Design review of an antibody Fv against a phosphopantetheine-binding protein

The starting design was an antibody Fv that sat across several helices and an acidic loop of its target, a phosphopantetheine-binding protein from Pseudomonadota. Every structure and binding effect described here is a computed estimate, presumably reasonable but never measured.

Target sequence: MSYDRPALSRIVLDILCSIAPEVVPATIEPDRPLRHQVDLDSMDWLNFLVALHERFGVTIAEADYAQLVTLGNVLDYLLARLGREGA

Starting design: VH: QVQLQQSGPRLVRPSQTLSLTCAISGDSSSTRIYSWSWIRQSPSRGLEWLGRTSNSPDSPNYYAVSVKSRITVNPDTSRNQFTLQLNSVTPEDTALYYCARRDVGIGLGRQFQYWGQGTLVTVSS VL: QSALTQPASVSGSPGQSITISCTGTSSDIGGFNWVSWYQQHPDKAPKVLLYDVSKRASGVSSRFSGSKSGNTASLTISGLQAEDQADYHCSSVAGRGKYVFGGGTKLTVL

Here is the predicted structure of the unmutated complex.
Amino acid sequence: MSYDRPALSRIVLDILCSIAPEVVPATIEPDRPLRHQVDLDSMDWLNFLVALHERFGVTIAEADYAQLVTLGNVLDYLLARLGREGA
Amino acid sequence: QVQLQQSGPRLVRPSQTLSLTCAISGDSSSTRIYSWSWIRQSPSRGLEWLGRTSNSPDSPNYYAVSVKSRITVNPDTSRNQFTLQLNSVTPEDTALYYCARRDVGIGLGRQFQYWGQGTLVTVSS
Amino acid sequence: QSALTQPASVSGSPGQSITISCTGTSSDIGGFNWVSWYQQHPDKAPKVLLYDVSKRASGVSSRFSGSKSGNTASLTISGLQAEDQADYHCSSVAGRGKYVFGGGTKLTVL
């Protein structure tokens, strides 16, 4: 299944809302750190990454965790791997 | 190899505080994020999740709505233990109490992987 | 009184398949894909069988399978054996850091 970026963003933001129900998706700026915009503790953040893995089947290596900071980073990471799987 | 050993009183009078301790052994990793929950079991209610704490210092505790006014779950990482305190108990709090641990990580899922042996607590005059 | 509804009991004969249902709401089973199932023999602590709806815990036979549709999760046990006689409990994530359990199902193997 190929995803365009707006569609992927909606799914990722829905997952974020399932972790933190107080999130208003329209207020999330894609180029700023997610944990500065949403009060996510370390456990919440890890649960978010787990949920992305479960939803998309994308393996997220521990070595890559540091690059997953903003919504934009997450979308880029997923698109790169879903594009390869879709090819 | 993670093992959970429970201790605490088996009889508590109404209106008092129920206190239980869960000691953890066999854990060699200090970098793993995990949580501990207290879960109780009675014939009328089955299993009932009560609350959790974690080894992540920035993570708050979470409690079931049914007990949140009366419950505290605390880690004691210096003793590799965590505790349950349930205030103002009534006979309806009579149950078999379990501690349980969930390790958090990709590929580990959302499961209570490790359980203590259970402590039957009776609340009676 | 349980947040998730399970049948109180089910029964089957050796070699048969049985299914145990677990019904919740959109705030738990319907809203998340994090359902787990636990087996509990008399006088023993529960032991995880399945997690994340359908994934088997380490060492669990492929005779145990799980699925979910809407607000209902299901545990299926194929090729029933005498040692499958036990209580079975479902659980779901129910929000940030929170869980709910079903009331439990007693499986009798006749």

Binder residues carry H: or L: for the heavy or light chain, numbered sequentially along each, and target residues have no prefix. In CDR-H2, H:Asp58 paired with Arg35 and H:Ser59 hydrogen-bonded to Asp41. H:Ile33 and H:Val104 covered Met43 and Leu46, while H:Ile106 lay against Val50, His53, Ile60 and Tyr65. From the light chain, L:Trp34 rested on Ile19 and Ala51, and L:Arg96 reached Glu22 and Asp44. Each variant was compared with its parent, the best design up to that point.

The first mutation, H:Asp58His, replaced an aspartate that formed a salt bridge with Arg35 and hydrogen bonds with Ser42, while lying near the like-charged Asp41. Under this mutation, predicted affinity moved sharply downward. The variant could not be placed confidently on the target. Losing the bridge and hydrogen bonds probably outweighed any relief of repulsion.

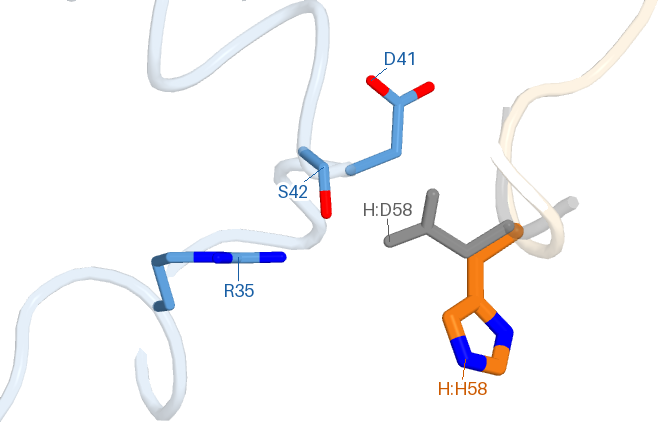
H:Asp58His laid onto the parent's pose near Arg35, Asp41 and Ser42, with the old side chain gray, the new one orange and target residues blue. The close-ups each come from a single predicted structure, whose polar contacts are dashed; the description keeps to bonds found in a majority of the models.

H:Ser35Arg and H:Arg102Ile changed a serine that touched Met43 and an arginine that hydrogen-bonded to Asn47. The computed verdict on binding was much worse. No reliable pose emerged. Crowding at Met43 or the loss of a polar partner for Asn47 could each have been responsible.

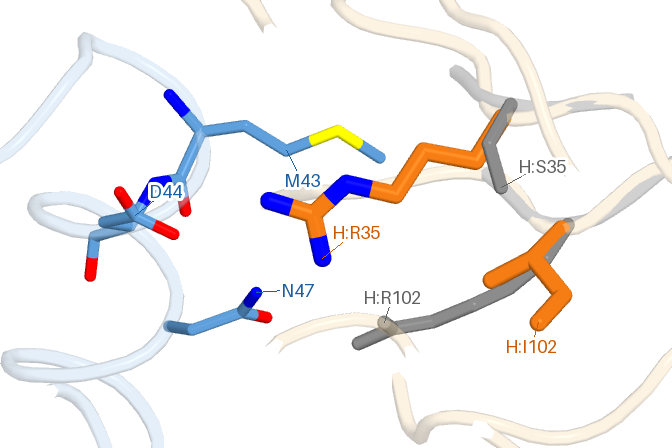
H:Ser35Arg and H:Arg102Ile laid onto the parent's pose, with Met43, Asp44 and Asn47.

H:Arg52Asn came with L:Arg96Lys. The heavy-chain arginine only grazed Met43, whereas the light-chain one bridged Glu22 and Asp44 and bonded to the backbone of Ile19 and Asp39. Given these mutations, modelled binding dropped steeply, and the pose was uncertain. Lysine keeps the charge but may be unable to span so many partners, although the heavy-chain change could also have mattered.

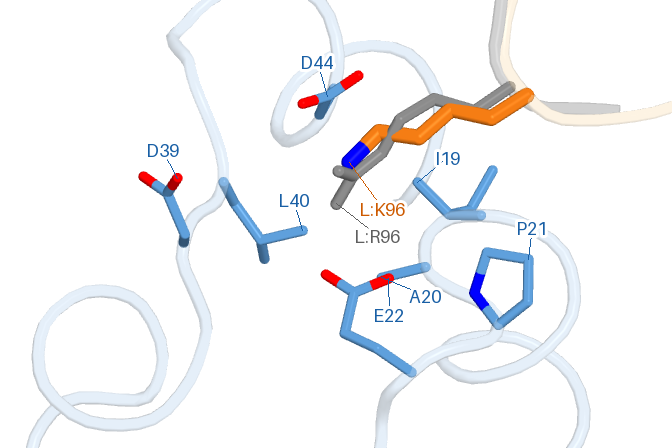
L:Arg96Lys laid onto the parent's pose, with Ile19, Glu22, Asp39 and Asp44.

H:Ser59Val and H:Pro60Arg altered a serine hydrogen-bonded to Asp41 and a proline that scarcely reached it. Under this pair, predicted affinity moved strongly upward, and the variant became the parent. H:Val59 lay against Asp41 and Met43. H:Arg60 formed salt bridges with Asp39, Asp41 and Asp44, along with hydrogen bonds involving the backbone, and H:Asp58 no longer sat close to Asp41. A positive charge in this acidic cluster and a nonpolar neighbour for methionine both plausibly helped.

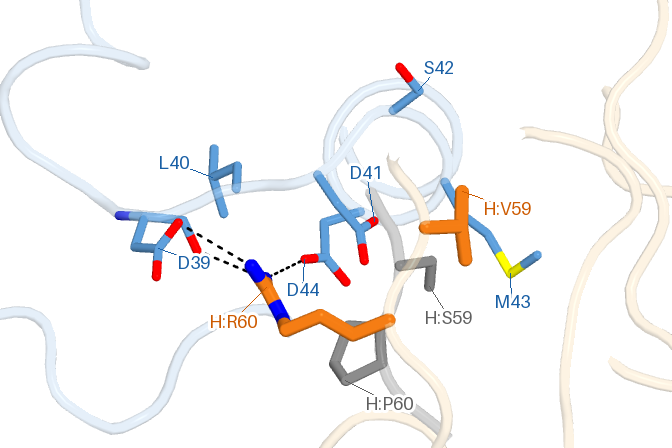
H:Ser59Val and H:Pro60Arg beside the target stretch from Asp39 to Asp44.

H:Val59Arg and H:Gly105Ile replaced the new valine on Asp41 and Met43 and a glycine at the edge of Val50. The prediction was that binding worsened greatly. H:Arg59 hardly met Asp41, H:Ile105 got no better hold on Val50, and H:Arg60 lost its bridge to Asp41. Despite extra packing by H:Ile106, the variant may have traded a useful valine for a poorly placed charge, or strained CDR-H3.

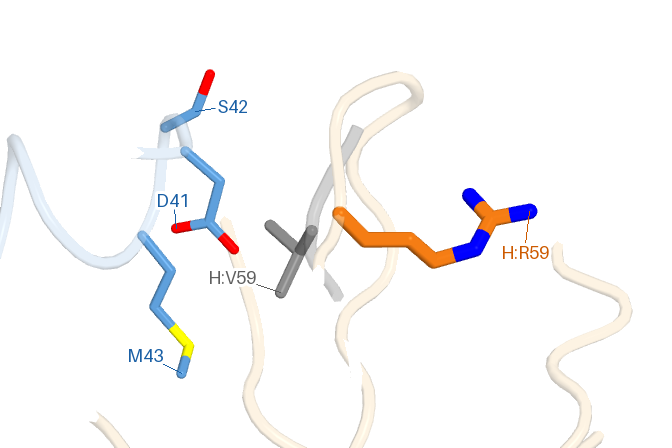
H:Val59Arg with Asp41, Ser42 and Met43.

L:Arg96Tyr exchanged the arginine that paired with Glu22 and Asp44 and bonded to the Asp39 backbone. With this mutation alone, expected binding fell heavily. There was no trustworthy pose to inspect, but a neutral ring cannot form salt bridges, which suggests that this acidic site depends on the arginine.

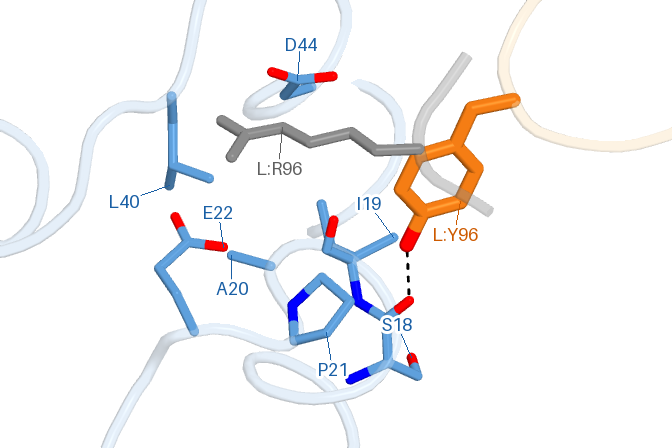
L:Arg96Tyr with Ile19, Ala20, Glu22 and Asp44.

H:Arg52Phe and L:Asp52Arg changed an arginine now resting on Met43 and an aspartate near the like-charged Glu54. Under these mutations, computed affinity moved downward. H:Phe52 still touched Met43 and L:Arg52 gained a salt bridge with Glu54, while H:Ser35 lost contact with Met43. The ring may have disturbed the fit around the methionine, but the contacts do not clearly explain the result.

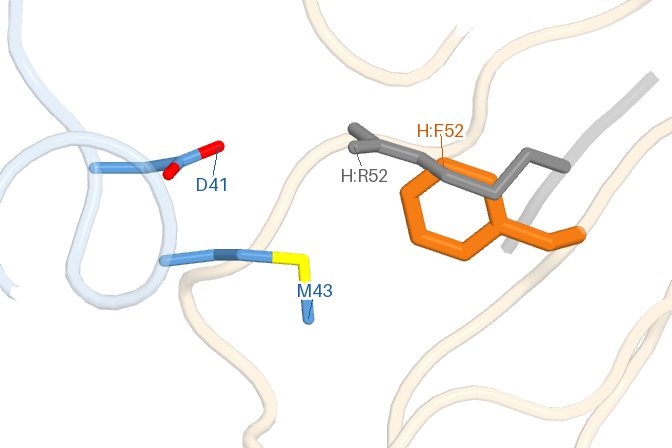
H:Arg52Phe with Asp41 and Met43.

H:Ser56Gly and H:Asp58Pro removed a serine that brushed Ser42 and the aspartate that held Arg35 and Ser42. The modelled verdict was far poorer binding, with no dependable placement. Proline cannot supply the aspartate's polar contacts, and either substitution might have reshaped the loop.

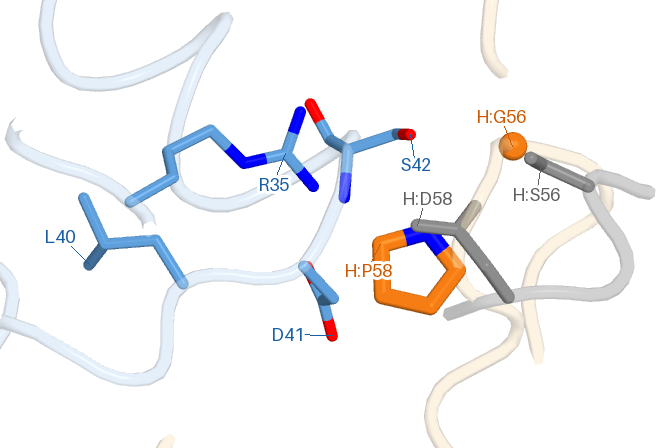
H:Ser56Gly and H:Asp58Pro laid onto the parent's pose, with Arg35, Asp41 and Ser42.

H:Ser56Tyr and H:Ile106Tyr replaced the same serine near Ser42 and an isoleucine lying on Val50 and His53. Given both, predicted binding rose, and they were carried forward. H:Tyr56 settled against Ser42. H:Tyr106 kept the isoleucine's contacts and added hydrogen bonds to Tyr65 and the Ile60 backbone, although H:Arg60 lost its bridge to Asp41. Tyrosine likely suited surfaces offering both packing and polar partners, but the two contributions were not separated.

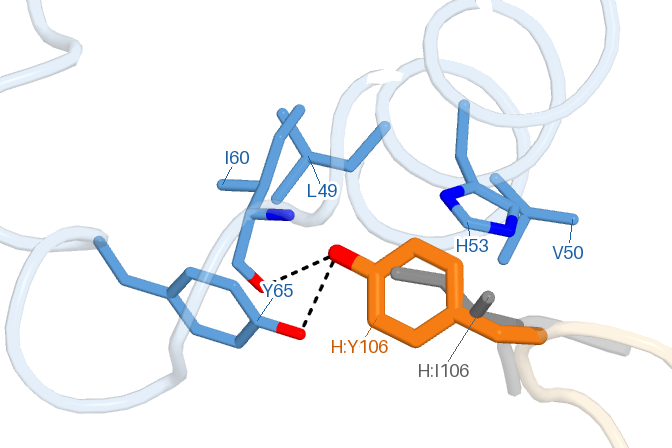
H:Ile106Tyr with Val50, His53, Ile60 and Tyr65.

L:Phe32Thr changed a ring that by now only skimmed Ser18. Under this mutation, expected affinity moved upward, giving a new parent. Threonine had just as little contact with Ser18, but H:Arg110 gained a salt bridge with Glu54 and a hydrogen bond to the Asn47 backbone, and L:Trp34 regained contact with Ile19. The benefit seemed indirect, with the smaller residue perhaps letting its neighbours seat better.

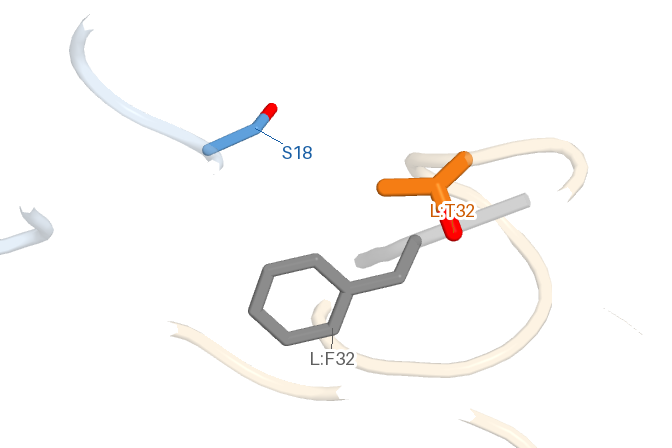
L:Phe32Thr with Ser18.

H:Arg110Lys and H:Gln111Ala altered the arginine engaging Asn47 and Glu54 and a glutamine with no consistent target contact. The computed verdict was a large loss of binding. Lysine barely reached Asn47, and H:Tyr106 left Val50, His53 and Thr59 while gaining a hydrogen bond to Glu62. The arginine's reach may help position CDR-H3, though the glutamine could also support that loop.

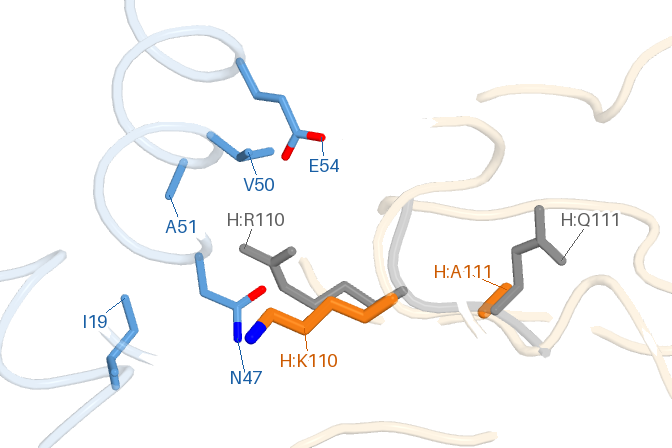
H:Arg110Lys and H:Gln111Ala with Asn47, Val50, Ala51 and Glu54.

H:Asp58Asn put a neutral amide of similar size in place of the carboxylate bound to Arg35 and Ser42. Given this change, modelled binding dropped sharply. The pose shifted, H:Asn58 made no lasting contact, and H:Ile33, H:Ser35 and H:Val59 lost packing against Ser42, Met43 and Asp41, respectively. This was the clearest sign that the negative charge anchored the region.

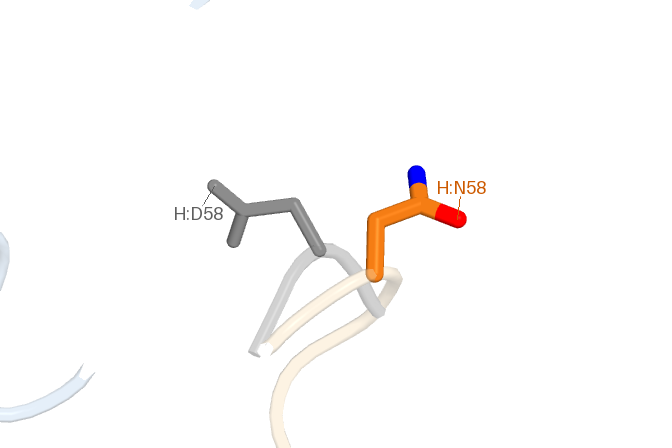
H:Asp58Asn, with the parent laid onto the variant's pose.

H:Gly105Phe and H:Tyr106Phe changed the glycine bordering Val50 and the tyrosine that covered Val50, His53 and Thr59 and bonded to the Ile60 backbone. Under the pair, predicted affinity moved downward. H:Phe105 added little, while H:Phe106 packed more widely, reaching Leu46, Leu49 and Tyr65, but lacked the hydrogen bond. H:Arg110 also lost Glu54 and the Asn47 backbone. Broader nonpolar contact apparently did not repay the lost polar bonds or the replacement of glycine.

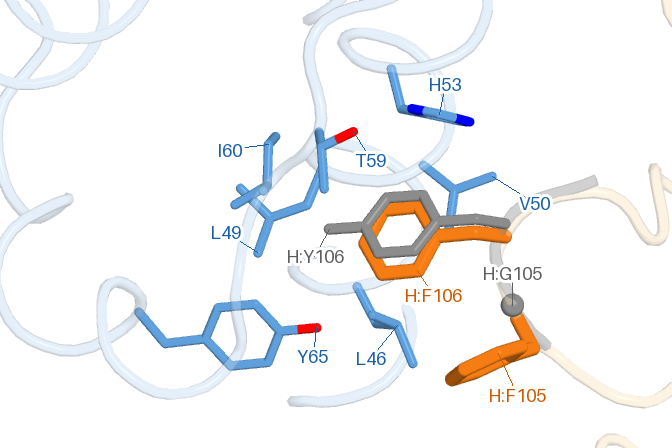
H:Gly105Phe and H:Tyr106Phe with Leu46, Leu49, Val50, His53, Ile60 and Tyr65.

H:Arg60His and H:Gly105Ser replaced the arginine bridging Asp39 and Asp44 and, again, the glycine near Val50. Binding was predicted to be much worse. H:His60 hydrogen-bonded to Asp41 but made no salt bridges, H:Ser105 stayed peripheral, and CDR-H3 lost hydrogen bonds to Asn47. A shorter, mostly neutral histidine probably served the acidic cluster poorly, though the serine may have shared the blame.

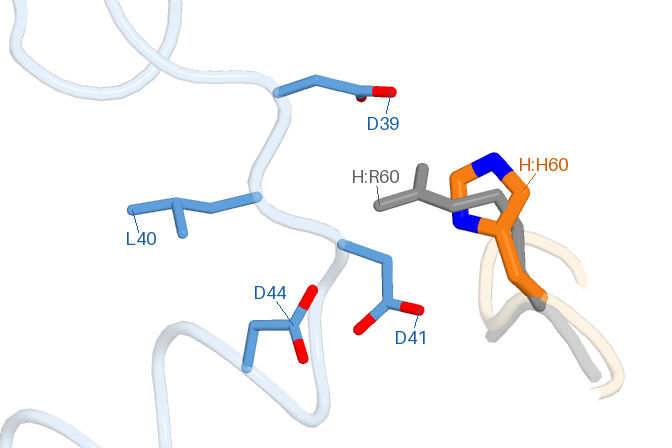
H:Arg60His with Asp39, Leu40, Asp41 and Asp44.

H:Asp58Glu and L:Thr32Asn changed the partner of Arg35 and Ser42 and the threonine just touching Ser18. With both in place, computed binding fell steeply, and the pose could not be established with confidence. Glutamate retains the charge, so length may matter too, but the light-chain mutation leaves that unproven.

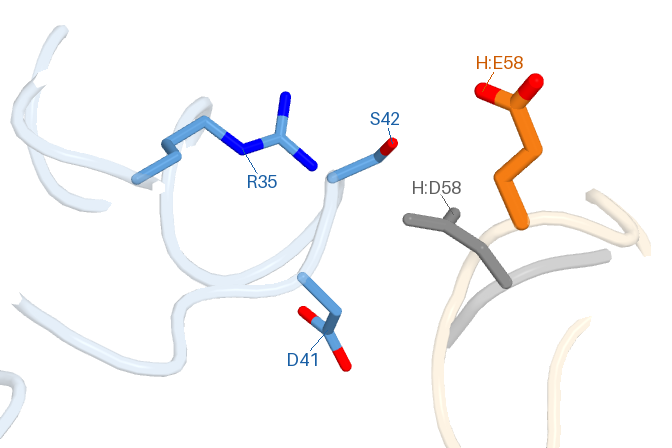
H:Asp58Glu with Arg35, Asp41 and Ser42.

H:Arg110Leu and L:Trp34Ile replaced the arginine bound to Asn47 and Glu54 and a tryptophan that lay on Ser18 and Ile19 and hydrogen-bonded to Glu54. Under these mutations, expected affinity moved far downward. Leucine only grazed Asn47, isoleucine found no stable contact, and heavy-chain packing loosened elsewhere. Both side chains presumably lacked the reach and hydrogen-bond donors that this surface calls for.

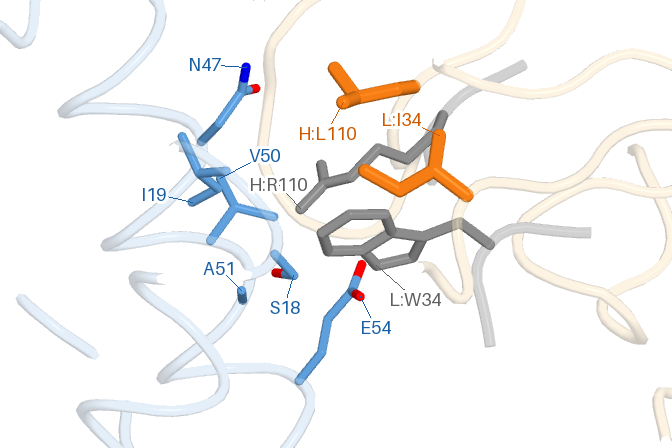
H:Arg110Leu and L:Trp34Ile with Ser18, Ile19, Asn47 and Glu54.

The best design carried H:Ser56Tyr, H:Ser59Val, H:Pro60Arg, H:Ile106Tyr and L:Phe32Thr. It was predicted to bind far better than the starting design, with a confidently modelled interface.

Final design: VH: QVQLQQSGPRLVRPSQTLSLTCAISGDSSSTRIYSWSWIRQSPSRGLEWLGRTSNYPDVRNYYAVSVKSRITVNPDTSRNQFTLQLNSVTPEDTALYYCARRDVGYGLGRQFQYWGQGTLVTVSS VL: QSALTQPASVSGSPGQSITISCTGTSSDIGGTNWVSWYQQHPDKAPKVLLYDVSKRASGVSSRFSGSKSGNTASLTISGLQAEDQADYHCSSVAGRGKYVFGGGTKLTVL

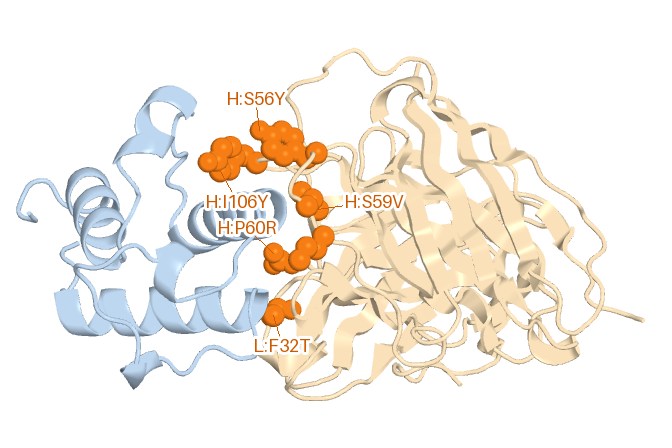
The final complex, with the target pale blue, the binder pale orange and side chains that differ from the start as orange spheres.

The predictions favor a binder that matches the charges around the target's acidic loop: aspartate at H:58 for Arg35 and Ser42, arginine at H:60 for Asp39 and Asp44, and arginine at L:96 for Glu22 and Asp44. Beside these, the compact nonpolar side chains of H:Ile33, H:Val59 and H:Val104 cover the Met43 and Leu46 patch, and H:Tyr56 rests on Ser42. Further along that helix, the preference is for large side chains that can hydrogen-bond, with H:Tyr106 lying over Val50 and His53 to reach the Ile60 backbone, H:Arg102 and H:Arg110 at Asn47, and H:Arg110 and L:Trp34 at Glu54. At the peripheral L:32, threonine is favored over phenylalanine.

The predictions argue most directly against replacing H:Asp58 or L:Arg96, where single mutations were very costly. Evidence from paired mutations also discourages shortening or neutralizing the other interface arginines, lengthening H:Asp58, putting arginine at H:35 or H:59, and replacing H:Gly105. Keeping a charge or adding a contact was not always enough, and the favored side chains appeared to be those with the length and polar groups to reach their particular partners.